The target was the protein component of ribonuclease P from Erysipelotrichia: MRKSEDFHRIIHASRFVKNQLFVVYFQPNDLNAVRVGISIPKKIGIAVTRNKIKRQIKAILRETLDVSTSIDYVIVPKHNYNVEEFNKSHDALKGLLEKIGDHNFEKIN

The starting design was a 74-residue minibinder: QTLREIVREYLPKLEAAKTAEEAVAIHMALNRELMRVAGAEEDGGIRVAVMDADTLGELYDEATQTFLRIVDSQ

A model of the two together, with the target as the first chain:
Amino acid sequence: MRKSEDFHRIIHASRFVKNQLFVVYFQPNDLNAVRVGISIPKKIGIAVTRNKIKRQIKAILRETLDVSTSIDYVIVPKHNYNVEEFNKSHDALKGLLEKIGDHNFEKIN
Amino acid sequence: QTLREIVREYLPKLEAAKTAEEAVAIHMALNRELMRVAGAEEDGGIRVAVMDADTLGELYDEATQTFLRIVDSQ
Repeated sequence: MRKSEDFHRIIHASRFVKNQLFVVYFQPNDLNAVRVGISIPKKIGIAVTRNKIKRQIKAILRETLDVSTSIDYVIVPKHNYNVEEFNKSHDALKGLLEKIGDHNFEKIN
Repeated sequence: QTLREIVREYLPKLEAAKTAEEAVAIHMALNRELMRVAGAEEDGGIRVAVMDADTLGELYDEATQTFLRIVDSQ
């Protein structure tokens, strides 16, 4: 496996968690800041719906994300995201972010 | 050199991915490069960039759909 060891190290350094509503992946950075990419698929809804999803995800992040860390996130909502069920979306994303914070915060330090 | 050229570079790599772990690594690398070039503009302690086809073109949506197909099948 000529280059598989390098690929394995790269893949192993990239971590993700998922549930029925989100895929979230993350990687430590050296910026002393939290950066979040929100990747919204077109099939999740029309433009008005996608903009509402953006706002809902940002609101959840402001409430739940620990900004004192140095982690890059990418958040991808899945096609069954429902803008009319904000509490469900909030709980789903918060749960994934808590898993990441507990695990990576301990491991980074 | 442009955001769309970055996406064009990464899409074939993502389409060739065989595992969820490969797809994640490639999609993360793509999104980090896009955030580096485009910047992220949210205040409040979190720097947020929204990535979608409206800004980055249809190839980015193709990349995200390919990523989801691989990751959700696992």

The site centred on a target β-sheet. The binder's second strand paired with target residues Val34 to Ile40, its second helix lay over Phe16, Tyr25 and Val74, and its third helix reached Ser39, Lys42 and Lys78. Every structure and binding outcome described here was predicted by computation, not measured. Each round mutated the best design so far, called the reference.

Round 1 combined Ala25Ile, Arg32Gln and Leu68Asn. Binder Ala25 had no steady contact, Leu68 rested on target Val76, and Arg32 hydrogen-bonded to target Gln27 and the Pro28 backbone while forming a salt bridge with target Asp72. The variant's predicted engagement with the target faded. Gln32 hydrogen-bonded to Gln27 and Asp72 but lacked the charge, and neither Ile25 nor Asn68 held a contact. Losing the salt bridge or the hydrophobic packing could have been responsible.

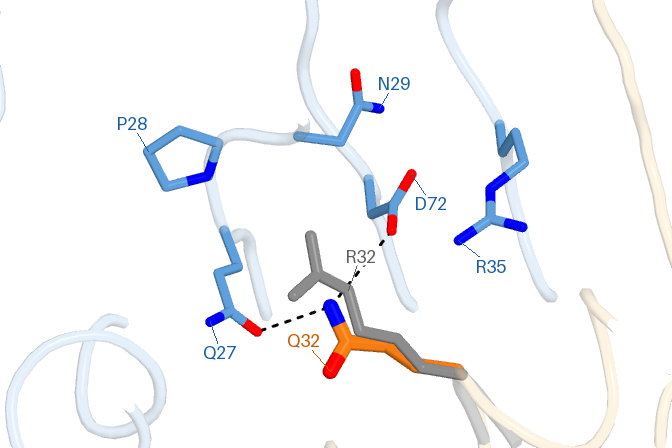
Arg32Gln near target Gln27, Pro28 and Asp72, with the old side chain gray, the new one orange and target residues blue. Only one of the repeated predictions is pictured each time, with dashes for its possible hydrogen bonds; the description keeps to bonds found in a majority of the models.

Round 2 tried Arg32Asn, Glu58Gln and Gln65His. Besides Arg32, these replaced Glu58, which paired with target Lys42, and Gln65, which grazed target Pro41 and Lys43. Relative to the reference, the variant was predicted to bind worse. Asn32 kept only a hydrogen bond to target Asp72, while Gln58 and His65 merely brushed the lysines. Two salt bridges disappeared together, a plausible cause.

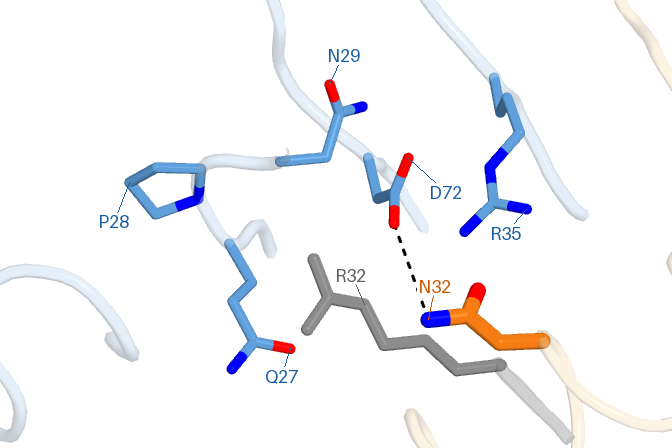
Arg32Asn with target Gln27, Pro28, Arg35 and Asp72.

Round 3 introduced Glu22Phe, Glu58Asp and Asp61Ile. Binder Glu22 had no steady partner, while Glu58 engaged the charge of target Lys42 and Asp61 hydrogen-bonded to its backbone. The calculations suggested poorer binding. Phe22 found target Ile11, but the shorter Asp58 scarcely reached Lys42, and Ile61 touched it without the hydrogen bond. The new packing apparently did not compensate for those polar interactions.

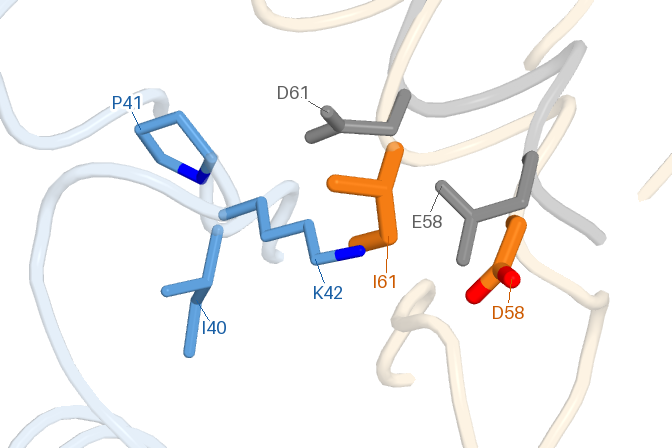
Asp61Ile and Glu58Asp with target Ile40, Pro41 and Lys42.

Round 4 paired His27Phe with Gly45Asp. Binder His27 hydrogen-bonded to and lay against target Tyr25, and the loop residue Gly45 grazed target Val34 and Val67. In predicted binding, the variant was on par with the reference, which stayed in place. Phe27 made only glancing contacts, and Asp45 settled against Val67. Either the histidine contributed little or the two changes offset each other.

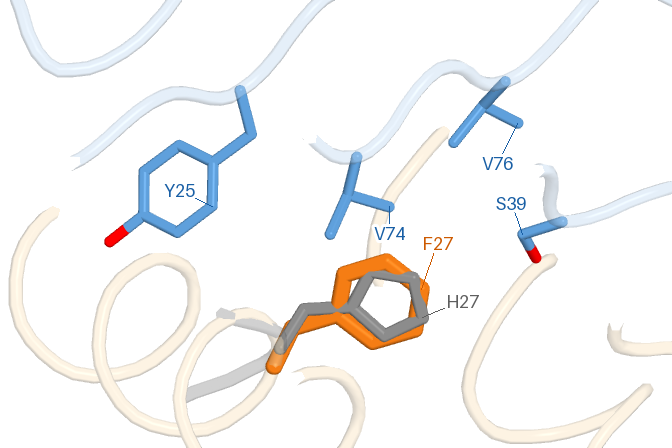
His27Phe with target Tyr25, Ser39, Val74 and Val76.

Round 5 tested Asp54His alone, at a binder loop position that formed a salt bridge with target Arg50. Predicted engagement remained steady, and the mutation was not kept. His54 had no lasting contact, so the bridge seemed dispensable here, perhaps because water competes well for exposed charges.

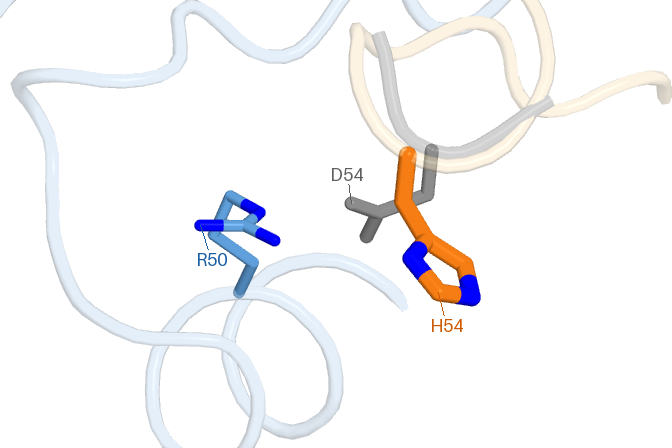
Asp54His with target Arg50.

Round 6 combined Met51Leu and Gln65Glu. Binder Met51 made backbone hydrogen bonds with target Ile38 and Ile40, and Gln65 lightly touched target Pro41 and Lys43. Relative to the reference, the variant was predicted to bind better, and both mutations were carried forward. Leu51 preserved the strand pairing, while Glu65 leaned on Lys43 and hydrogen-bonded to target His79. An acid plausibly suited this basic neighbourhood, although the two contributions could not be separated.

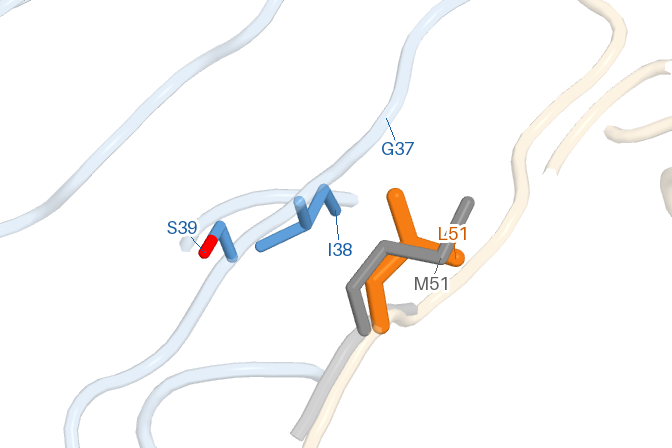
Met51Leu with target Gly37, Ile38 and Ser39.

Round 7 tested Asp72Glu. The binder's Asp72, in the third helix, lay against target Lys78 and formed a salt bridge with it. Modelling suggested essentially unchanged binding, so the reference stood. Glu72 made the same contacts, presumably because a flexible lysine can accommodate either length of acid.

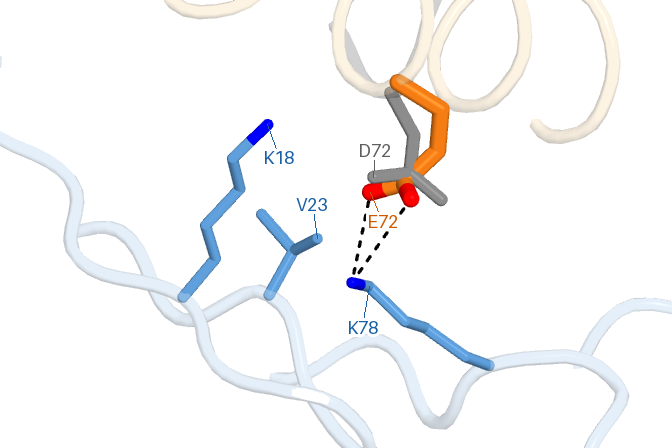
Binder Asp72Glu with target Lys18, Val23 and Lys78.

Round 8 paired Glu21Tyr with Val50Gln. Binder Glu21 touched target Ala13, and Val50, on the pairing strand, rested against target Lys54. The variant was expected to bind on par with the reference and was set aside. Tyr21 contacted target Lys107 instead, and Gln50 hydrogen-bonded to Lys54, while binder Leu51 lost its backbone bond to target Ile40. Gains and losses may have balanced.

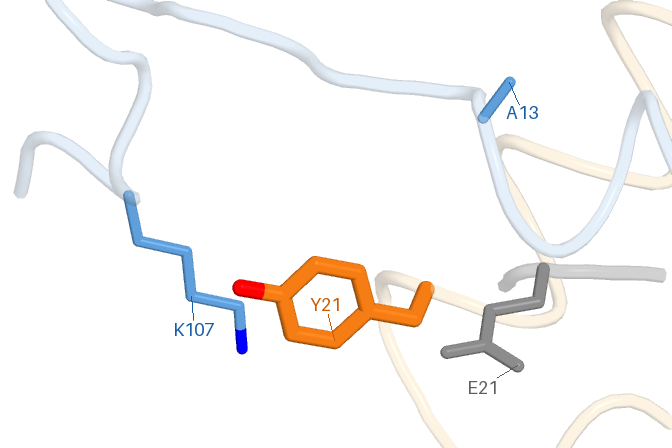
Glu21Tyr with target Ala13 and Lys107.

Round 9 tested Thr64Val. Binder Thr64 hydrogen-bonded to target Ser39 and sat against target Pro41. Predicted engagement held steady, and threonine stayed. Valine, similar in shape but lacking the hydroxyl, kept only the proline contact, which suggested that this hydrogen bond added little.

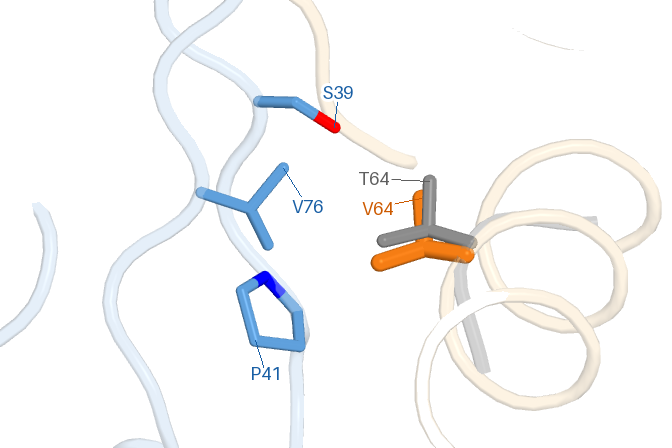
Thr64Val with target Ser39, Pro41 and Val76.

Round 10 returned to the binder's Asp72, the partner of target Lys78, with Asp72Met. Relative to the reference, the variant was predicted to bind about the same and was not adopted. Met72 still lay along the lysine without a salt bridge, so charge did not appear essential at this position.

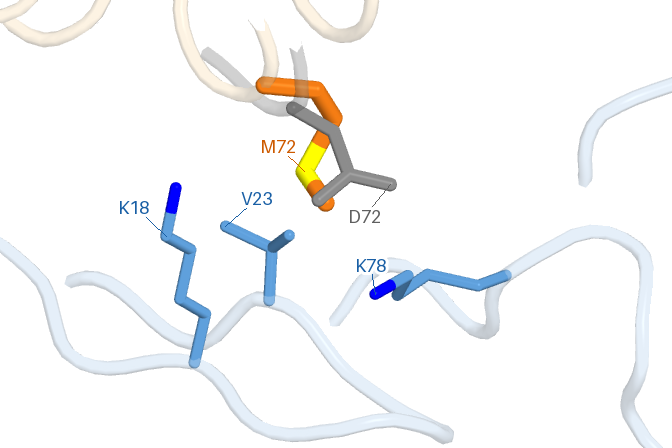
Binder Asp72Met with target Lys18, Val23 and Lys78.

Round 11 brought together Val37Arg, Ala49Met and Asp72Glu. Binder Val37 had no steady contact, Ala49 paired through its backbone with target Val36 and Ile38, and Asp72 bridged to target Lys78. The calculations suggested better binding, and all three mutations entered the reference. Arg37 made no steady contact, Met49 kept the backbone bonds, and Glu72 now reached target Lys18 as well as Lys78. Binder Met35 also gained packing on target Arg35 and Val36. Since Asp72Glu alone had been neutral, the gain probably required at least one of the other mutations.

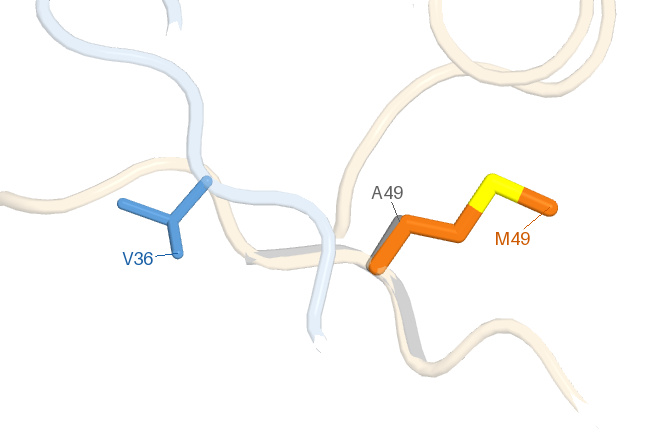
Ala49Met with target Val36.

Round 12 tested Phe67Ala, in the third helix, where the binder's ring lay on target Val23 and Tyr25. In predicted binding, the variant was superior to the reference and replaced it. Ala67 only skimmed Tyr25, but binder Tyr10 and Lys13 now reached target Phe7, and binder Met28 reached target Ser14. Removing the bulky ring may have let the helices settle differently against the target. A residue in contact with the target was evidently not always an asset.

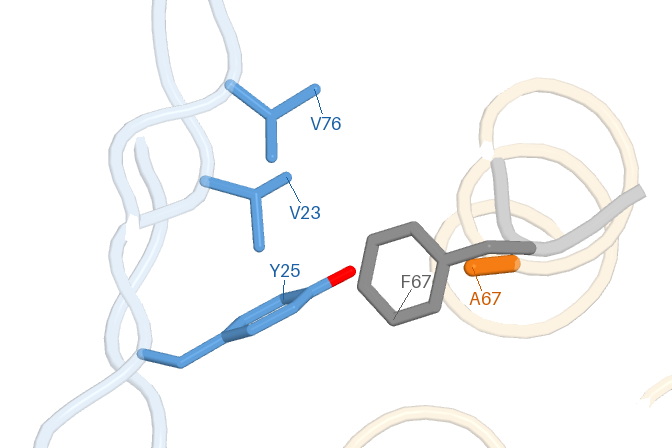
Phe67Ala with target Val23, Tyr25 and Val76.

Round 13 combined Met28Leu, Leu51Phe and Glu65Asp. Binder Met28 spread across target Ser14, Tyr25, Phe26, Asp72, Tyr73 and Val74. Leu51 touched target Gly37 and paired with Ile38 and Ile40, while Glu65 leaned on target Lys43. Predicted engagement fell sharply. Leu28 touched only target Tyr25 and Gln27, Phe51 paired with Val36 and Ile38, and Asp65 hydrogen-bonded to the target backbone at Lys42 and Lys43. Contacts with target Phe7 vanished. Reduced packing and shifted strand pairing were both plausible causes.

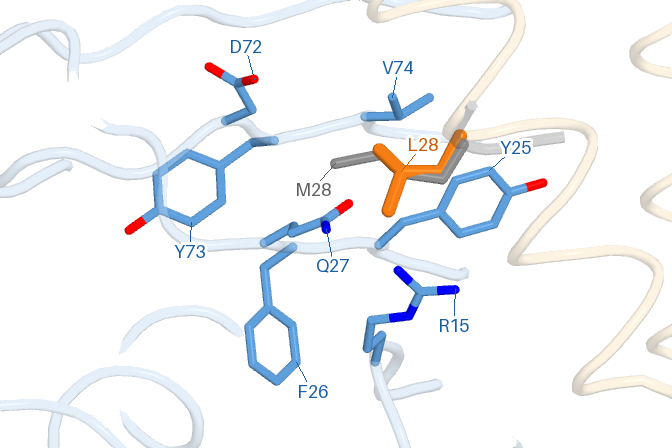
Met28Leu with target Tyr25, Phe26, Gln27 and Val74.

Round 14 paired Tyr10Lys with Met28Ala, replacing the binder's ring against target Phe7 and the methionine lying across the target sheet. Relative to the reference, the variant was predicted to bind worse. Lys10 had no steady contact, and Ala28 retained only target Tyr25. Alanine was probably too small to cover that surface, though the lost aromatic contact may also have counted.

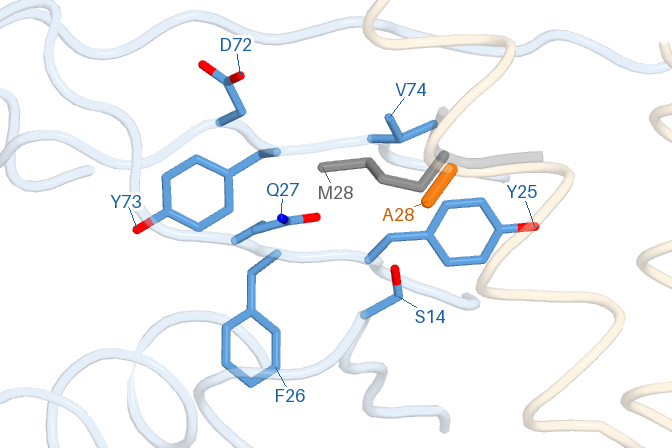
Met28Ala with target Ser14, Tyr25, Phe26 and Val74.

Round 15 tried Asp54Phe and Tyr60His. Binder Asp54 paired with target Arg50, and Tyr60 hydrogen-bonded to target Ser39. Modelling suggested much poorer binding. Phe54 found no steady partner, His60 hardly reached Ser39, and the binder's Tyr10 and Lys13 left target Phe7. Because the Arg50 bridge had been dispensable earlier, suspicion fell on the loss of tyrosine, although phenylalanine in the loop could have carried its own cost.

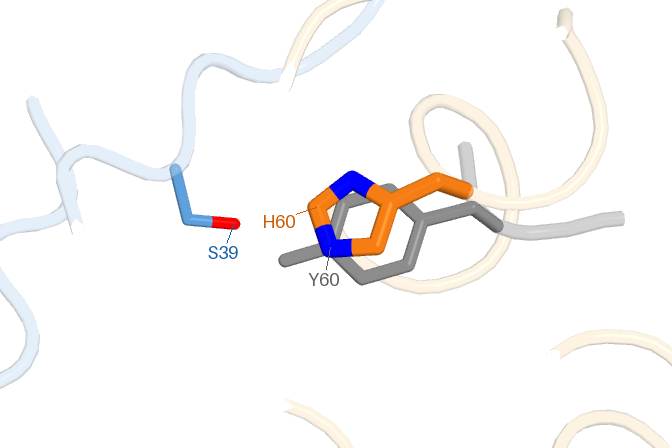
Tyr60His with target Ser39.

Round 16 introduced Met28His, Asp54Leu and Asp61Glu. The original residues respectively covered the target sheet around Tyr25, paired with target Arg50 and hydrogen-bonded to the backbone of target Lys42. In predicted binding, the variant was far inferior to the reference. His28 covered less of the sheet, Leu54 made no steady contact, and Glu61 gave up the backbone bond while gaining a salt bridge to Arg50. Binder Leu51 also lost its bond to target Ile40. Several small disruptions may have added up.

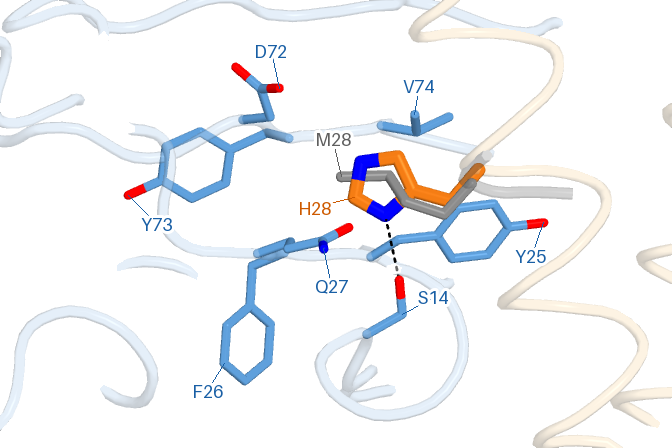
Met28His with target Tyr25, Phe26, Gln27 and Val74.

Round 17 paired Glu21Arg with Arg47Asn. Binder Glu21 grazed target Phe16, while Arg47 lay against target Arg35 and made a backbone bond with Val36. Predicted engagement remained about level, leaving the reference unchanged. Asn47 kept both interactions, as befitted a position probably working through its main chain. Arg21 came near the like charge of target Arg15, and binder Tyr10 left target Phe7, with no evident net penalty.

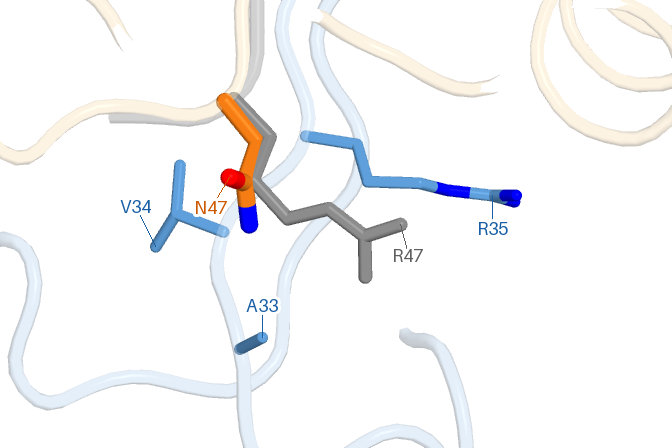
Arg47Asn with target Ala33, Val34 and Arg35.

Round 18 combined Glu58Tyr and Tyr60Leu, replacing the binder's salt bridge partner for target Lys42 and a hydrogen bond partner for target Ser39. Relative to the reference, the variant was predicted to bind far worse. Neither new residue held a contact, and packing on target Phe7 disappeared. Binder Asn31 picked up a hydrogen bond to Ser39, but this apparently could not make up for the losses.

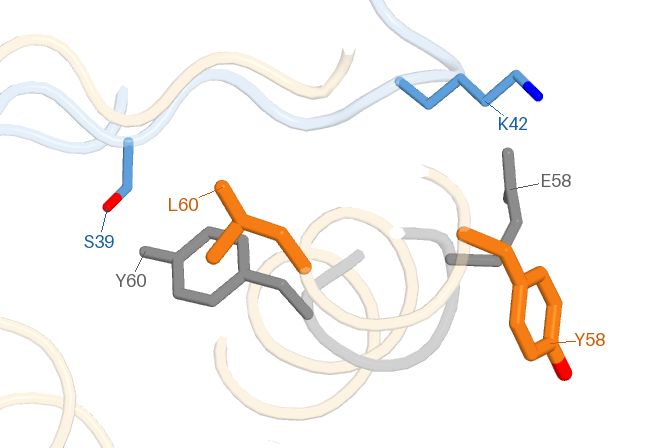
Glu58Tyr and Tyr60Leu with target Ser39 and Lys42.

Round 19 tried Tyr10Leu, Glu41Thr and Ile46Leu. Binder Tyr10 touched target Phe7, Glu41 formed a salt bridge with target Lys58, and Ile46 nestled among target Val36, Leu61, Leu65 and Val67. The calculations suggested poorer binding. Leu10 and Thr41 had no steady contacts, and Leu46 exchanged the two target leucines for Val34. Any of these could have mattered, including the change in branching within a hydrophobic pocket.

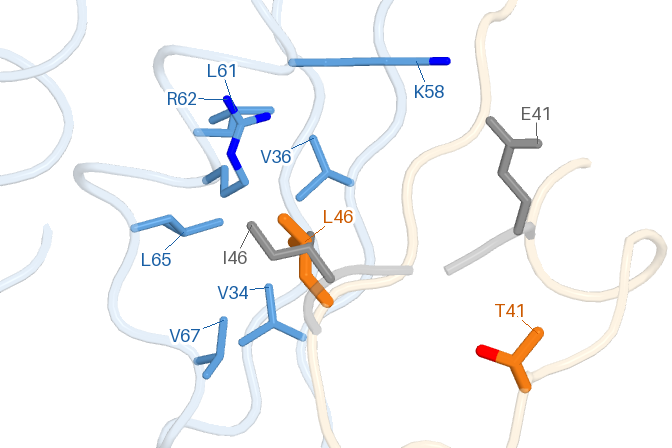
Ile46Leu and Glu41Thr with target Val36, Lys58, Leu61, Leu65 and Val67.

The best design overall came from round 12 and carried Val37Arg, Ala49Met, Met51Leu, Gln65Glu, Phe67Ala and Asp72Glu. It was predicted to bind far better than the starting design, with a confidently modelled interface.

Its sequence was: QTLREIVREYLPKLEAAKTAEEAVAIHMALNRELMRRAGAEEDGGIRVMVLDADTLGELYDEATETALRIVESQ

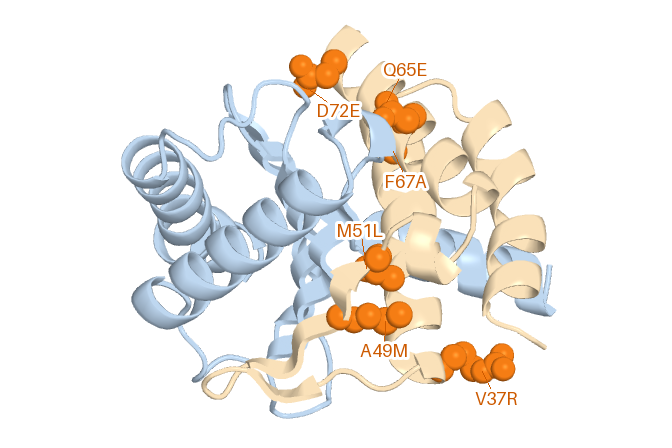
The final complex, with the target pale blue, the binder pale orange and side chains that differ from the start shown as orange spheres.

Taken together, the predictions favored a binder whose residues 47, 49 and 51 paired through the backbone with target Val36, Ile38 and Ile40, with Ile46 in the adjoining hydrophobic pocket. On the sheet, they favored a long, flexible methionine at binder position 28 and an arginine at 32 to meet target Asp72. Around target Ser39 and Lys42, they favored binder Tyr60, Glu58 and Asp61. Every variant that altered one of these side chains at 28, 32, 46, 58, 60 or 61 lost predicted binding, as did those replacing Tyr10, though always alongside other mutations.

The clearest single preference was for a small alanine over phenylalanine at binder position 67. Leu51 with Glu65, and Arg37 with Met49 and Glu72, were favored as groups. The binder's salt bridges at 54 and 72 and its hydrogen bond at 64 could each be removed at little predicted cost. The changes to avoid, by these predictions, were bulk at 67, shortening or neutralizing the acid at 58, and giving up the reach of Met28, Arg32 or Tyr60.